# Substitutions in a nanobody modelled against UPF0102 protein E6F96_00960

Target, UPF0102 protein E6F96_00960 from Actinomycetota: MRAETGPAEKDHAPGRDPRRELGRLGETLAAAHLQRLGFEVLARNVRTRHGEIDMIAFDGHTLVFAEIKTRRAPMRQREIRPDQEPLHGLRASQRARLRRLAAAWLSERPAGLPFARAVRFDALGVVVDQSGALRRLQHVEQAW

Starting nanobody, numbered sequentially along its chain: EVQLVESGGGLVQAGGSLRLSCVASGITLGDYFLAWYRQPPGNERDWVATIFRSNTYYADSVKGRFTVSRDNAKNTLYLQMNSLEPEDTATYYCWDFAHNIWGQGTLVTVSS

Computed backbone of the complex, before any changes:
């Protein structure tokens, strides 16, 4: 029923794209969250031949590939409904996609990462208010 | 624009020591994954050592003999190689994990 942006291309003014600004803010907040948990963010917005990985992080043991979804809280609404959560409707096909992107990125590295003991796929949902302040952060470890 | 330059290779007798350096330009090495690899003559490139934050990791064949370290103020990665053996003869490469960038390599020849 609701169509946010159909097939229409972006028509924002040059130099300022509110959706890009929101995504960057979400990634910054997600990075700070991962750093507080002891991770170093190795890369952001990594392009592979099959698409883009939002964030790659490592804590000396676990290499985490993370998908980050960011939303702005609706005006005049104090509580966020479940269907407004950034991770609402996360699907198995998105899981398969992130795994393929990670495999592609790893295949471009020298044989193996023998010092990484585990690989994990996480999802982070970030909600900010109209001022850009963090309202909610949902971190699902091993979401895929 | 972005470069890794290895140095410090040379000819050394078995049992000797060498210190390799890898200087980065165009990037800041910070807490990134940095690694040493080596390619023996006629062979594939093998992992040697990695440094991440304060943690160091070594291939079994070099544990106890080699030490990886870095100096962030000089943007330089080091490999101290002690008790060298003829089997350590190789071209040694510095590698930046995040950017998948290699240096040109520095040749180490261990004679005996």
């Amino acid at each position: 029923m609701r169509a946010e942006t159909g097939p229409a291309e972006k028509d924002h003014a040059p130099g300022r794209d509110p959706r890009r600004e929101l995504g960057r803010l979400g990634e910054t907040l997600a990075a700070a969250h991962l750093q507080r948990l002891g991770f170093e963010v190795l890369a952001r917005n990594v392009r592979t031949r099959h698409g883009e990985i939002d964030m790659i992080a490592f804590d000396g043991h676990t290499l985490v590939f993370a998908e980050i979804k960011t939303r702005r809280a609706p005006m005049r609404q104090r509580e966020i409904r479940p269907d407004q959560e950034p991770l609402h409707g996360l699907r198995a096909s998105q899981r398969a996609r992130l795994r393929r992107l990670a495999a592609a990125w790893l295949s471009e590295r020298p044989a193996g990462l023998p010092f990484a003991r585990a690989v994990r796929f996480d999802a982070l949902g970030v909600v900010v208010d109209q001022s850009g302040a963090l309202r909610r952060l949902q971190h699902v470890e091993q979401a895929w | 624009e972005v470069q890794l330059v290895e140095s410090g290779g040379g000819l050394v007798q078995a049992g000797g020591s060498l210190r390799l350096s890898c200087v980065a330009s165009g990037i800041t090495l910070g807490d990134y994954f940095l690694a040493w690899y080596r390619q023996p003559p006629g062979n594939e490139r093998d992992w040697v050592a990695t440094i991440f934050r304060s943690n160091t990791y070594y291939a079994d064949s070099v544990k106890g003999r080699f030490t990886v370290s870095r100096d962030n103020a000089k943007n330089t990665l080091y490999l101290q190689m002690n008790s060298l053996e003829p089997e350590d003869t190789a071209t040694y490469y510095c590698w930046d994990f995040a950017h998948n960038i290699w240096g040109q390599g520095t040749l180490v020849t261990v004679s005996s």

Every structure and binding outcome here is computed, and none is measured.

## The CDRs and the target's hydrophobic patch

Problem: Round 1 combines binder substitutions Y57N and F97E. Y57, in CDR2, touches target F115 and hydrogen-bonds to the G60 backbone. F97, in CDR3, lies against target L42, W105 and L113, with a backbone hydrogen bond to R109. What happens when both rings give way to polar groups?

Solution: The modelled interaction gets weaker, with no reliable placement of the binder. Lost hydrophobic contact is a plausible cause, though the two substitutions cannot be judged separately.

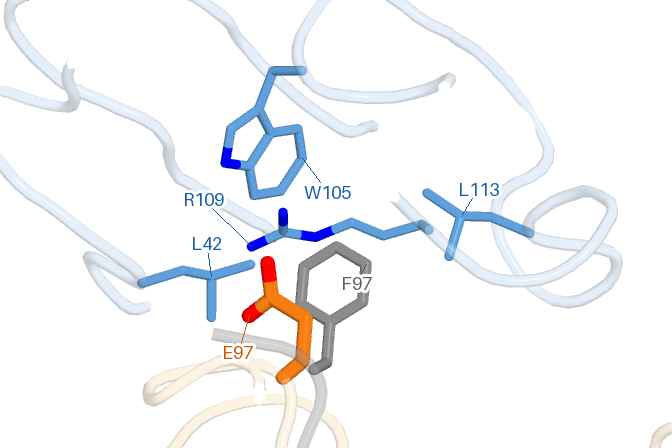
F97E overlaid on the parent's pose near target L42, W105, R109 and L113, with the old side chain gray, the new one orange and target residues blue. Dashes in these pictures mark polar contacts in a single prediction; the text counts only contacts that most of the models share.

Problem: Binder F33, in CDR1, rests against target L42, F58 and F115. What does an added hydroxyl, F33Y, do in round 2?

Solution: The variant scores below the parent, and its position is uncertain. The hydroxyl may need more room than these nonpolar neighbours allow.

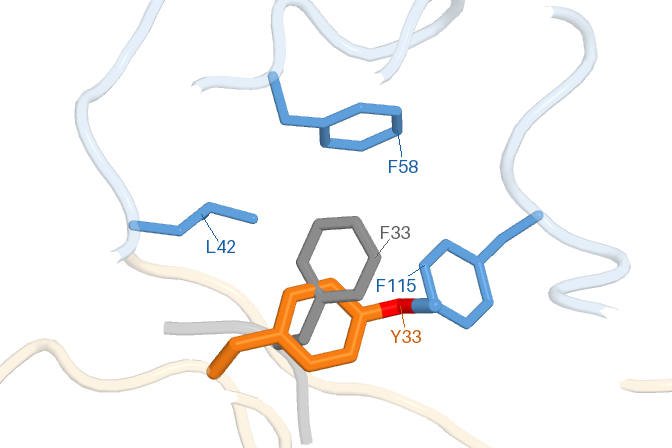
F33Y beside target L42, F58 and F115.

Problem: Round 3 tries T50M in CDR2, where the binder's threonine touches target F115. How does a longer, more hydrophobic side chain fare?

Solution: It is predicted to impair binding, and no dependable complex emerges. Threonine's small size or its hydroxyl may matter here.

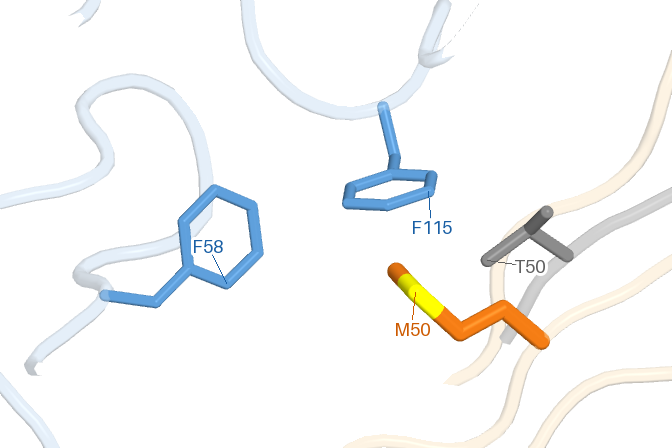
T50M near target F58 and F115.

Problem: Round 4 pairs F33Y with Y57R. Binder F33 meets target L42, F58 and F115, while Y57 meets F115 and the G60 backbone. What does the pair do?

Solution: This design is predicted to bind more weakly, without a settled orientation. F33Y is already unfavorable alone, so arginine's own effect is unknown.

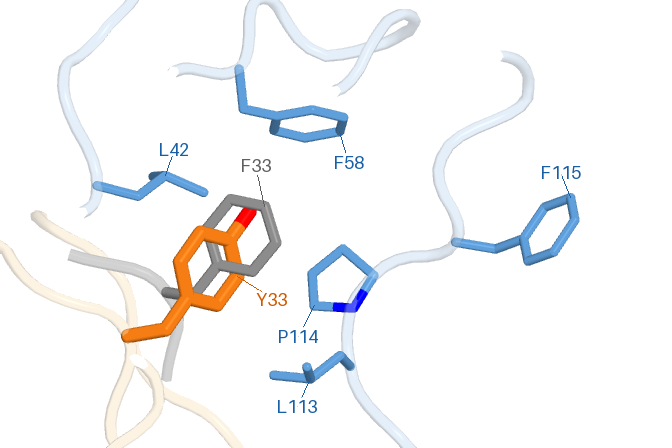
F33Y with target L42, F58, L113, P114 and F115.

Problem: Binder F52, in CDR2, covers target E40, F58, D59 and G60. What follows from F52M in round 5?

Solution: Predicted binding diminishes, and the docking becomes unreliable. A flat ring probably covers this stretch of strand and loop better than a flexible chain. The starting design remains the parent.

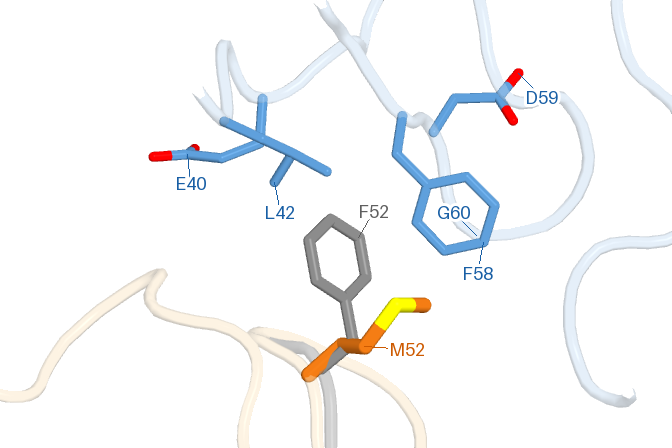
F52M superimposed on the parent's pose, with target E40, L42, F58, D59 and G60.

## The region around target E40

Problem: Round 6 makes D31E and R53F. Binder D31, in CDR1, sits near the similarly charged target E40. R53, in CDR2, lies along E40, forms a salt bridge with it and hydrogen-bonds to the backbone of G38 and F39. How does the exchange turn out?

Solution: The modelled interaction weakens, leaving the binder's position in doubt. The pair removes a positive partner for E40 and keeps a negative charge nearby, and either could contribute.

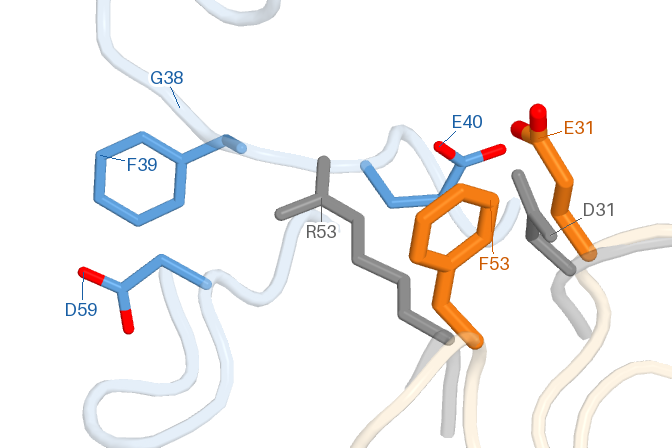
R53F and D31E overlaid on the parent's pose, near target G38, F39, E40 and D59.

Problem: Round 7 makes only D31L, replacing the binder's aspartate near target E40 with an uncharged side chain. Which way does the prediction move?

Solution: D31L is predicted to improve binding, and the variant becomes the parent. L31 makes no consistent contact with the target, so the gain probably comes from relieving charge repulsion.

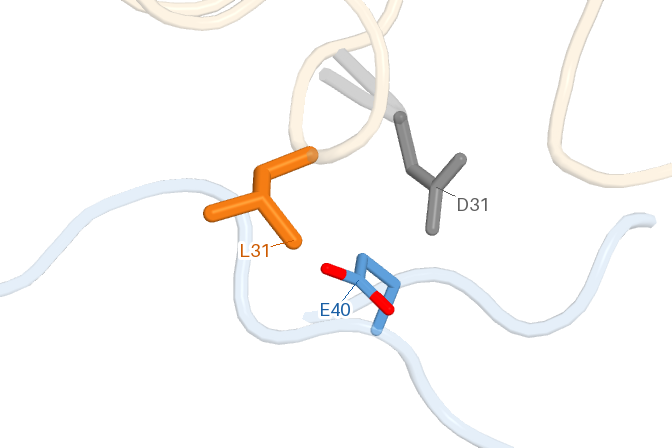
D31L near target E40.

## CDR3 and the neighbourhood of target G60

Problem: In this parent, binder F97 nestles among target L42, L63, W105, R109 and L113, and its backbone hydrogen-bonds to R109. What does F97T do in round 8?

Solution: The variant scores far below the parent and cannot be placed with confidence. Threonine can still offer a backbone hydrogen bond, so the likely loss is the ring that fills this largely hydrophobic pocket.

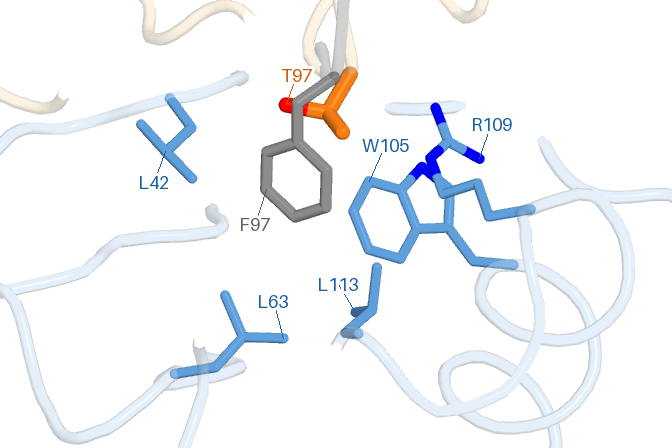
F97T superimposed on the parent's pose among target L42, L63, W105, R109 and L113.

Problem: Round 9 combines L29R and Y57W. Binder L29, in CDR1, has no regular target contact, while Y57 touches target F115 and hydrogen-bonds to the G60 backbone. What is the result?

Solution: The design is predicted to bind much more tightly and becomes the parent, carrying D31L, L29R and Y57W. W57 lies against G60 and F115 without the former hydrogen bond, and R29 has no lasting contact. The broader ring may cover the surface better, but neither substitution is tested alone, so the credit belongs to the pair.

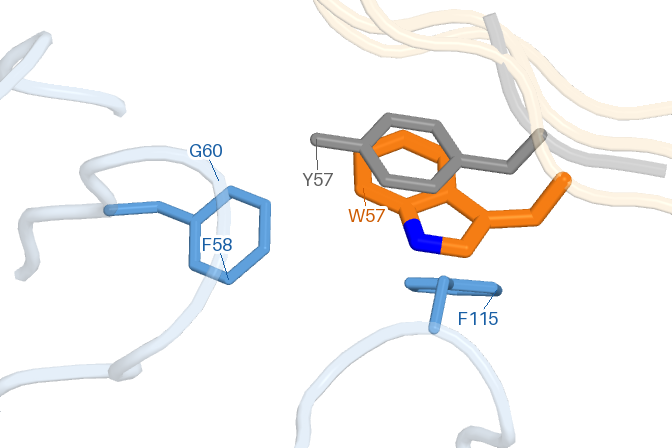
Y57W beside target F58, G60 and F115.

## CDR2 along the target's strands and loops

Problem: Binder R53 still pairs with target E40 and hydrogen-bonds to the backbone of G38 and F39. What happens with R53A in round 10?

Solution: The modelled interaction gets much weaker, with no trustworthy pose. Alanine supplies neither the charge nor the side-chain hydrogen bonds, which suggests that these help anchor the binder.

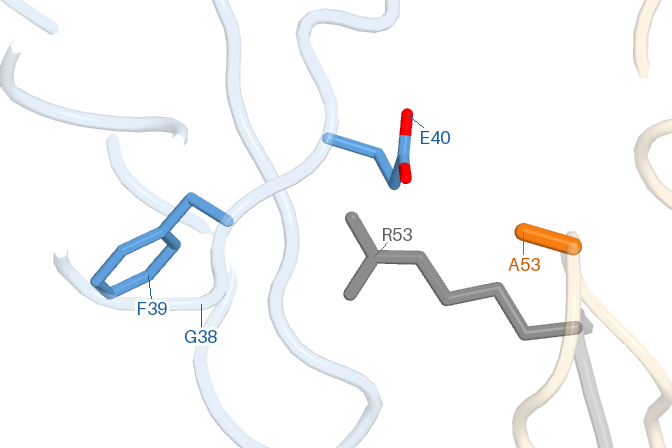
R53A near target G38, F39 and E40.

Problem: Round 11 tries F52L, where the binder's ring spans target E40, F58, D59 and G60. How does a branched hydrophobic side chain compare?

Solution: Leucine is predicted to impair binding greatly, and the complex is poorly defined. Together with F52M, this suggests that the site favors an aromatic face over hydrophobicity alone.

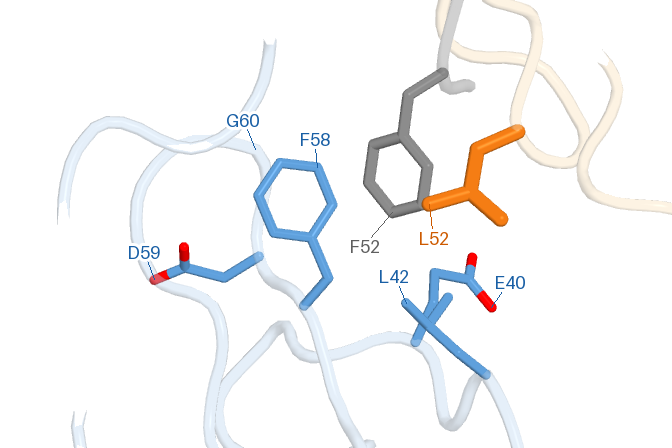
F52L with target E40, L42, F58, D59 and G60.

Problem: Besides its polar bonds to target G38, F39 and E40, binder R53 leans against E40. What does the nonpolar bulk of R53I achieve in round 12?

Solution: It scores far below the parent, again without a secure placement. Bulk apparently cannot replace arginine's charge and reach.

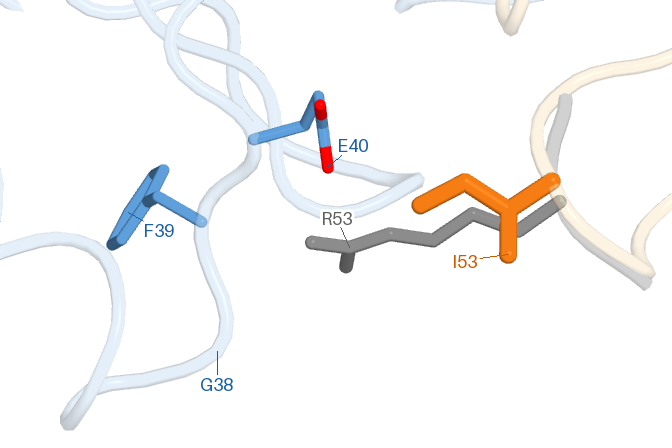
R53I overlaid on the parent's pose beside target G38, F39 and E40.

Problem: Round 13 joins F33Y, at the binder's contact with target L42, F58 and F115, to R53Q, at its contact with G38, F39 and E40. How do these polar replacements fare?

Solution: Predicted binding falls sharply, and the orientation is unresolved. Glutamine can donate hydrogen bonds but cannot form a salt bridge. Since F33Y is unfavorable alone in round 2, glutamine's share of the loss is unclear.

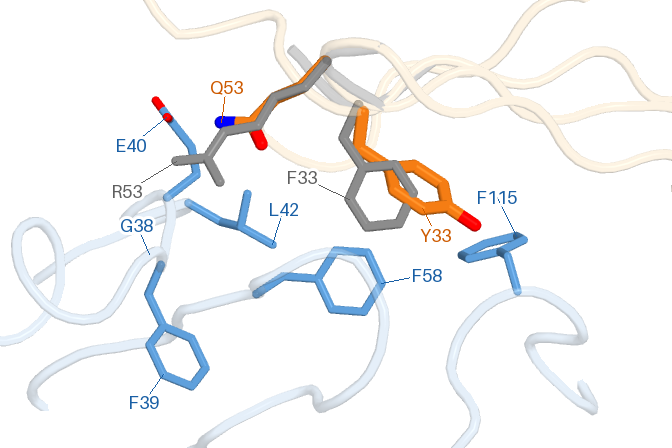
F33Y and R53Q superimposed on the parent's pose, with target G38, F39, E40, L42, F58 and F115.

## The pocket at target W105 and the flanking contacts

Problem: Round 14 makes F97D, where the binder's ring meets target L42, L63, W105, L113 and the positively charged R109. How does an acid do here?

Solution: The variant is predicted to bind far more weakly, and no convincing arrangement appears. Any attraction to R109 is probably outweighed by losing the ring and placing a charge among nonpolar groups.

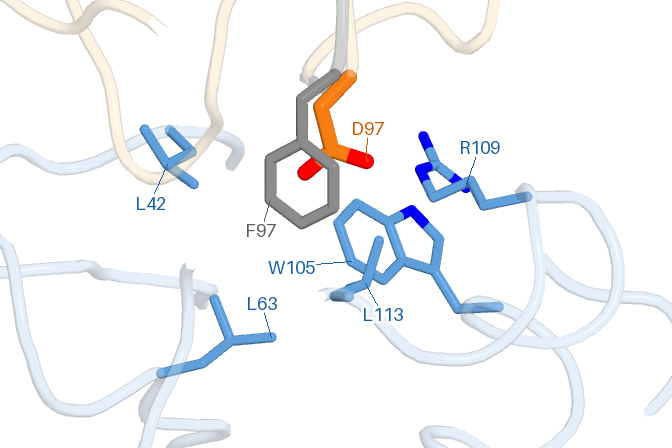
F97D overlaid on the parent's pose among target L42, L63, W105, R109 and L113.

Problem: Binder T50 touches target F115. T50I, in round 15, keeps the branching but replaces the hydroxyl with an ethyl group. What follows?

Solution: The substitution is predicted to diminish binding greatly, leaving the docking uncertain. Methionine and isoleucine are both larger than threonine and lack its hydroxyl, and the contacts do not reveal which difference matters.

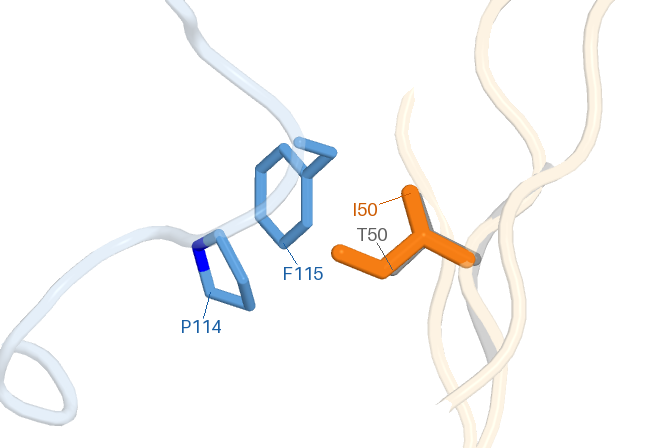
T50I near target P114 and F115.

Problem: Round 16 tries R53G, exchanging the binder side chain that engages target G38, F39 and E40 for backbone flexibility. What is the effect?

Solution: The modelled interaction becomes far weaker, and G53 keeps no persistent contact with the target. As with alanine and isoleucine, losing the salt bridge and hydrogen bonds is the likely reason. The round 9 design remains the parent.

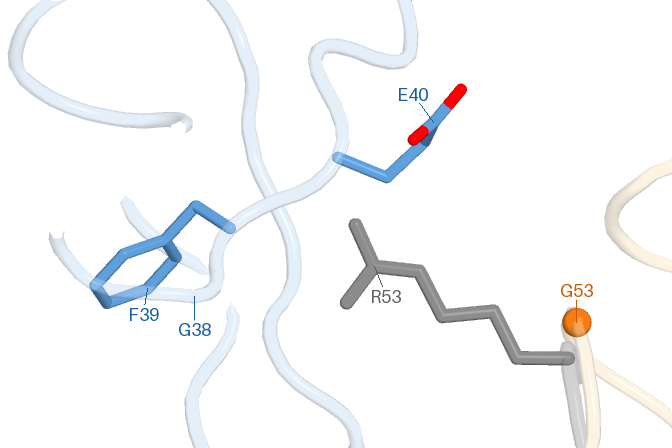
R53G near target G38, F39 and E40.

## CDR1 against target L42, F58 and F115

Problem: Round 17 makes F33I, putting a smaller, branched side chain where the binder's ring meets target L42, F58 and F115. How does it compare?

Solution: F33I is predicted to boost binding greatly and is carried into the parent. I33 touches the same target residues, but its neighbours' contacts change. Binder Y32 now reaches target L42, W57 reaches F58, and F97 reaches F115. Meanwhile, binder W47 loses contact with F115, and R53 loses its hydrogen bond to F39. The smaller side chain may let the surrounding rings settle closer.

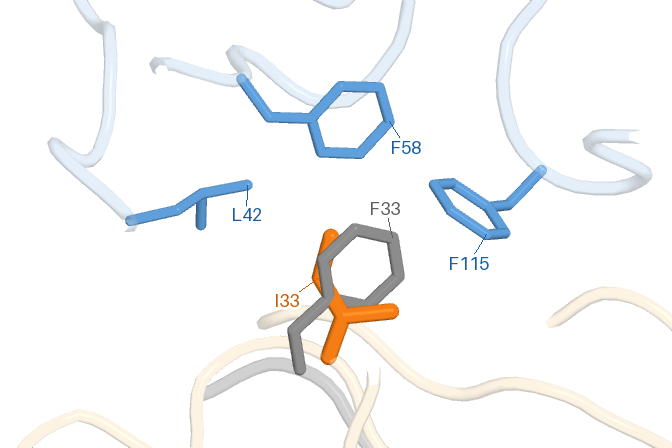
F33I against target L42, F58 and F115.

Problem: Round 18 tries I33W, placing a large ring where the binder's isoleucine touches target L42, F58 and F115. What happens?

Solution: The variant scores far below the parent, which is kept. W33 touches the same residues, and binder R53 gains packing against target E40. However, binder Y32 loses both its hydrogen bond to E40 and its contact with L42, and W57 loses F58. Extra bulk probably holds these neighbours away, consistent with the results for tyrosine and isoleucine.

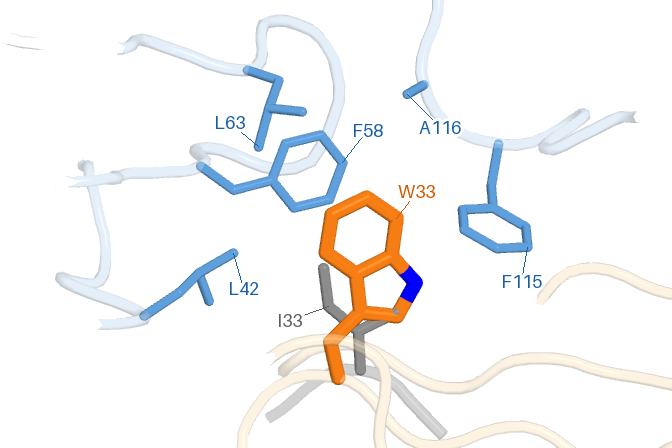
I33W among target L42, F58, L63, F115 and A116.

## The whole interface

The best design overall comes from round 17 and carries L29R, D31L, F33I and Y57W. It is predicted to bind much more tightly than the starting nanobody, and its interface is modelled with confidence.

Final sequence: EVQLVESGGGLVQAGGSLRLSCVASGITRGLYILAWYRQPPGNERDWVATIFRSNTWYADSVKGRFTVSRDNAKNTLYLQMNSLEPEDTATYYCWDFAHNIWGQGTLVTVSS

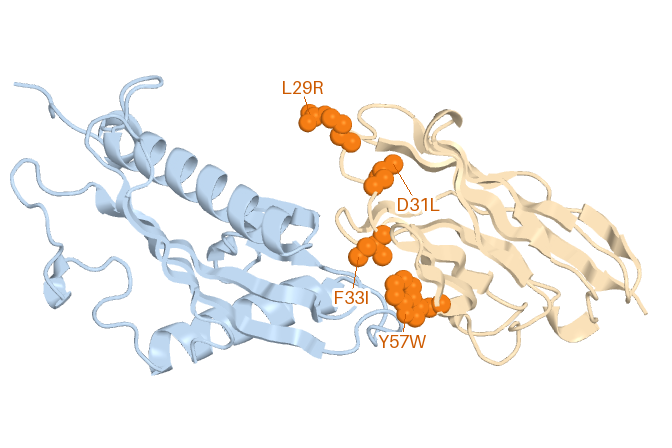
The final complex, with the target pale blue, the binder pale orange and side chains that differ from the start as orange spheres.

On the target's hydrophobic surface, the predictions favor a compact nonpolar side chain surrounded by aromatic ones. Binder I33 meets target L42, F58 and F115. Binder F97 fills the pocket formed by L42, L63, W105, L106, R109, L113 and F115, and F52 covers E40 and F58 through G60. W57 lies against F58 and F115, although its predicted benefit is seen only together with L29R. At position 50, beside F115, threonine is preferred to both replacements tried.

Around target E40, the predictions favor arginine at binder position 53, for its salt bridge and its hydrogen bond to the G38 backbone, and an uncharged residue at 31. Binder Y32 also hydrogen-bonds to E40.

Other contacts go untested. Binder Y37, W95 and W102 touch target P110, W47 touches P114, A98 makes a backbone hydrogen bond with R109, and N100 bonds to the E108 backbone.

The predictions argue against an acid at binder position 31, larger aromatics at 33, longer nonpolar side chains at 50, loss of the ring at 52, loss of arginine at 53, and small polar or acidic residues at 97.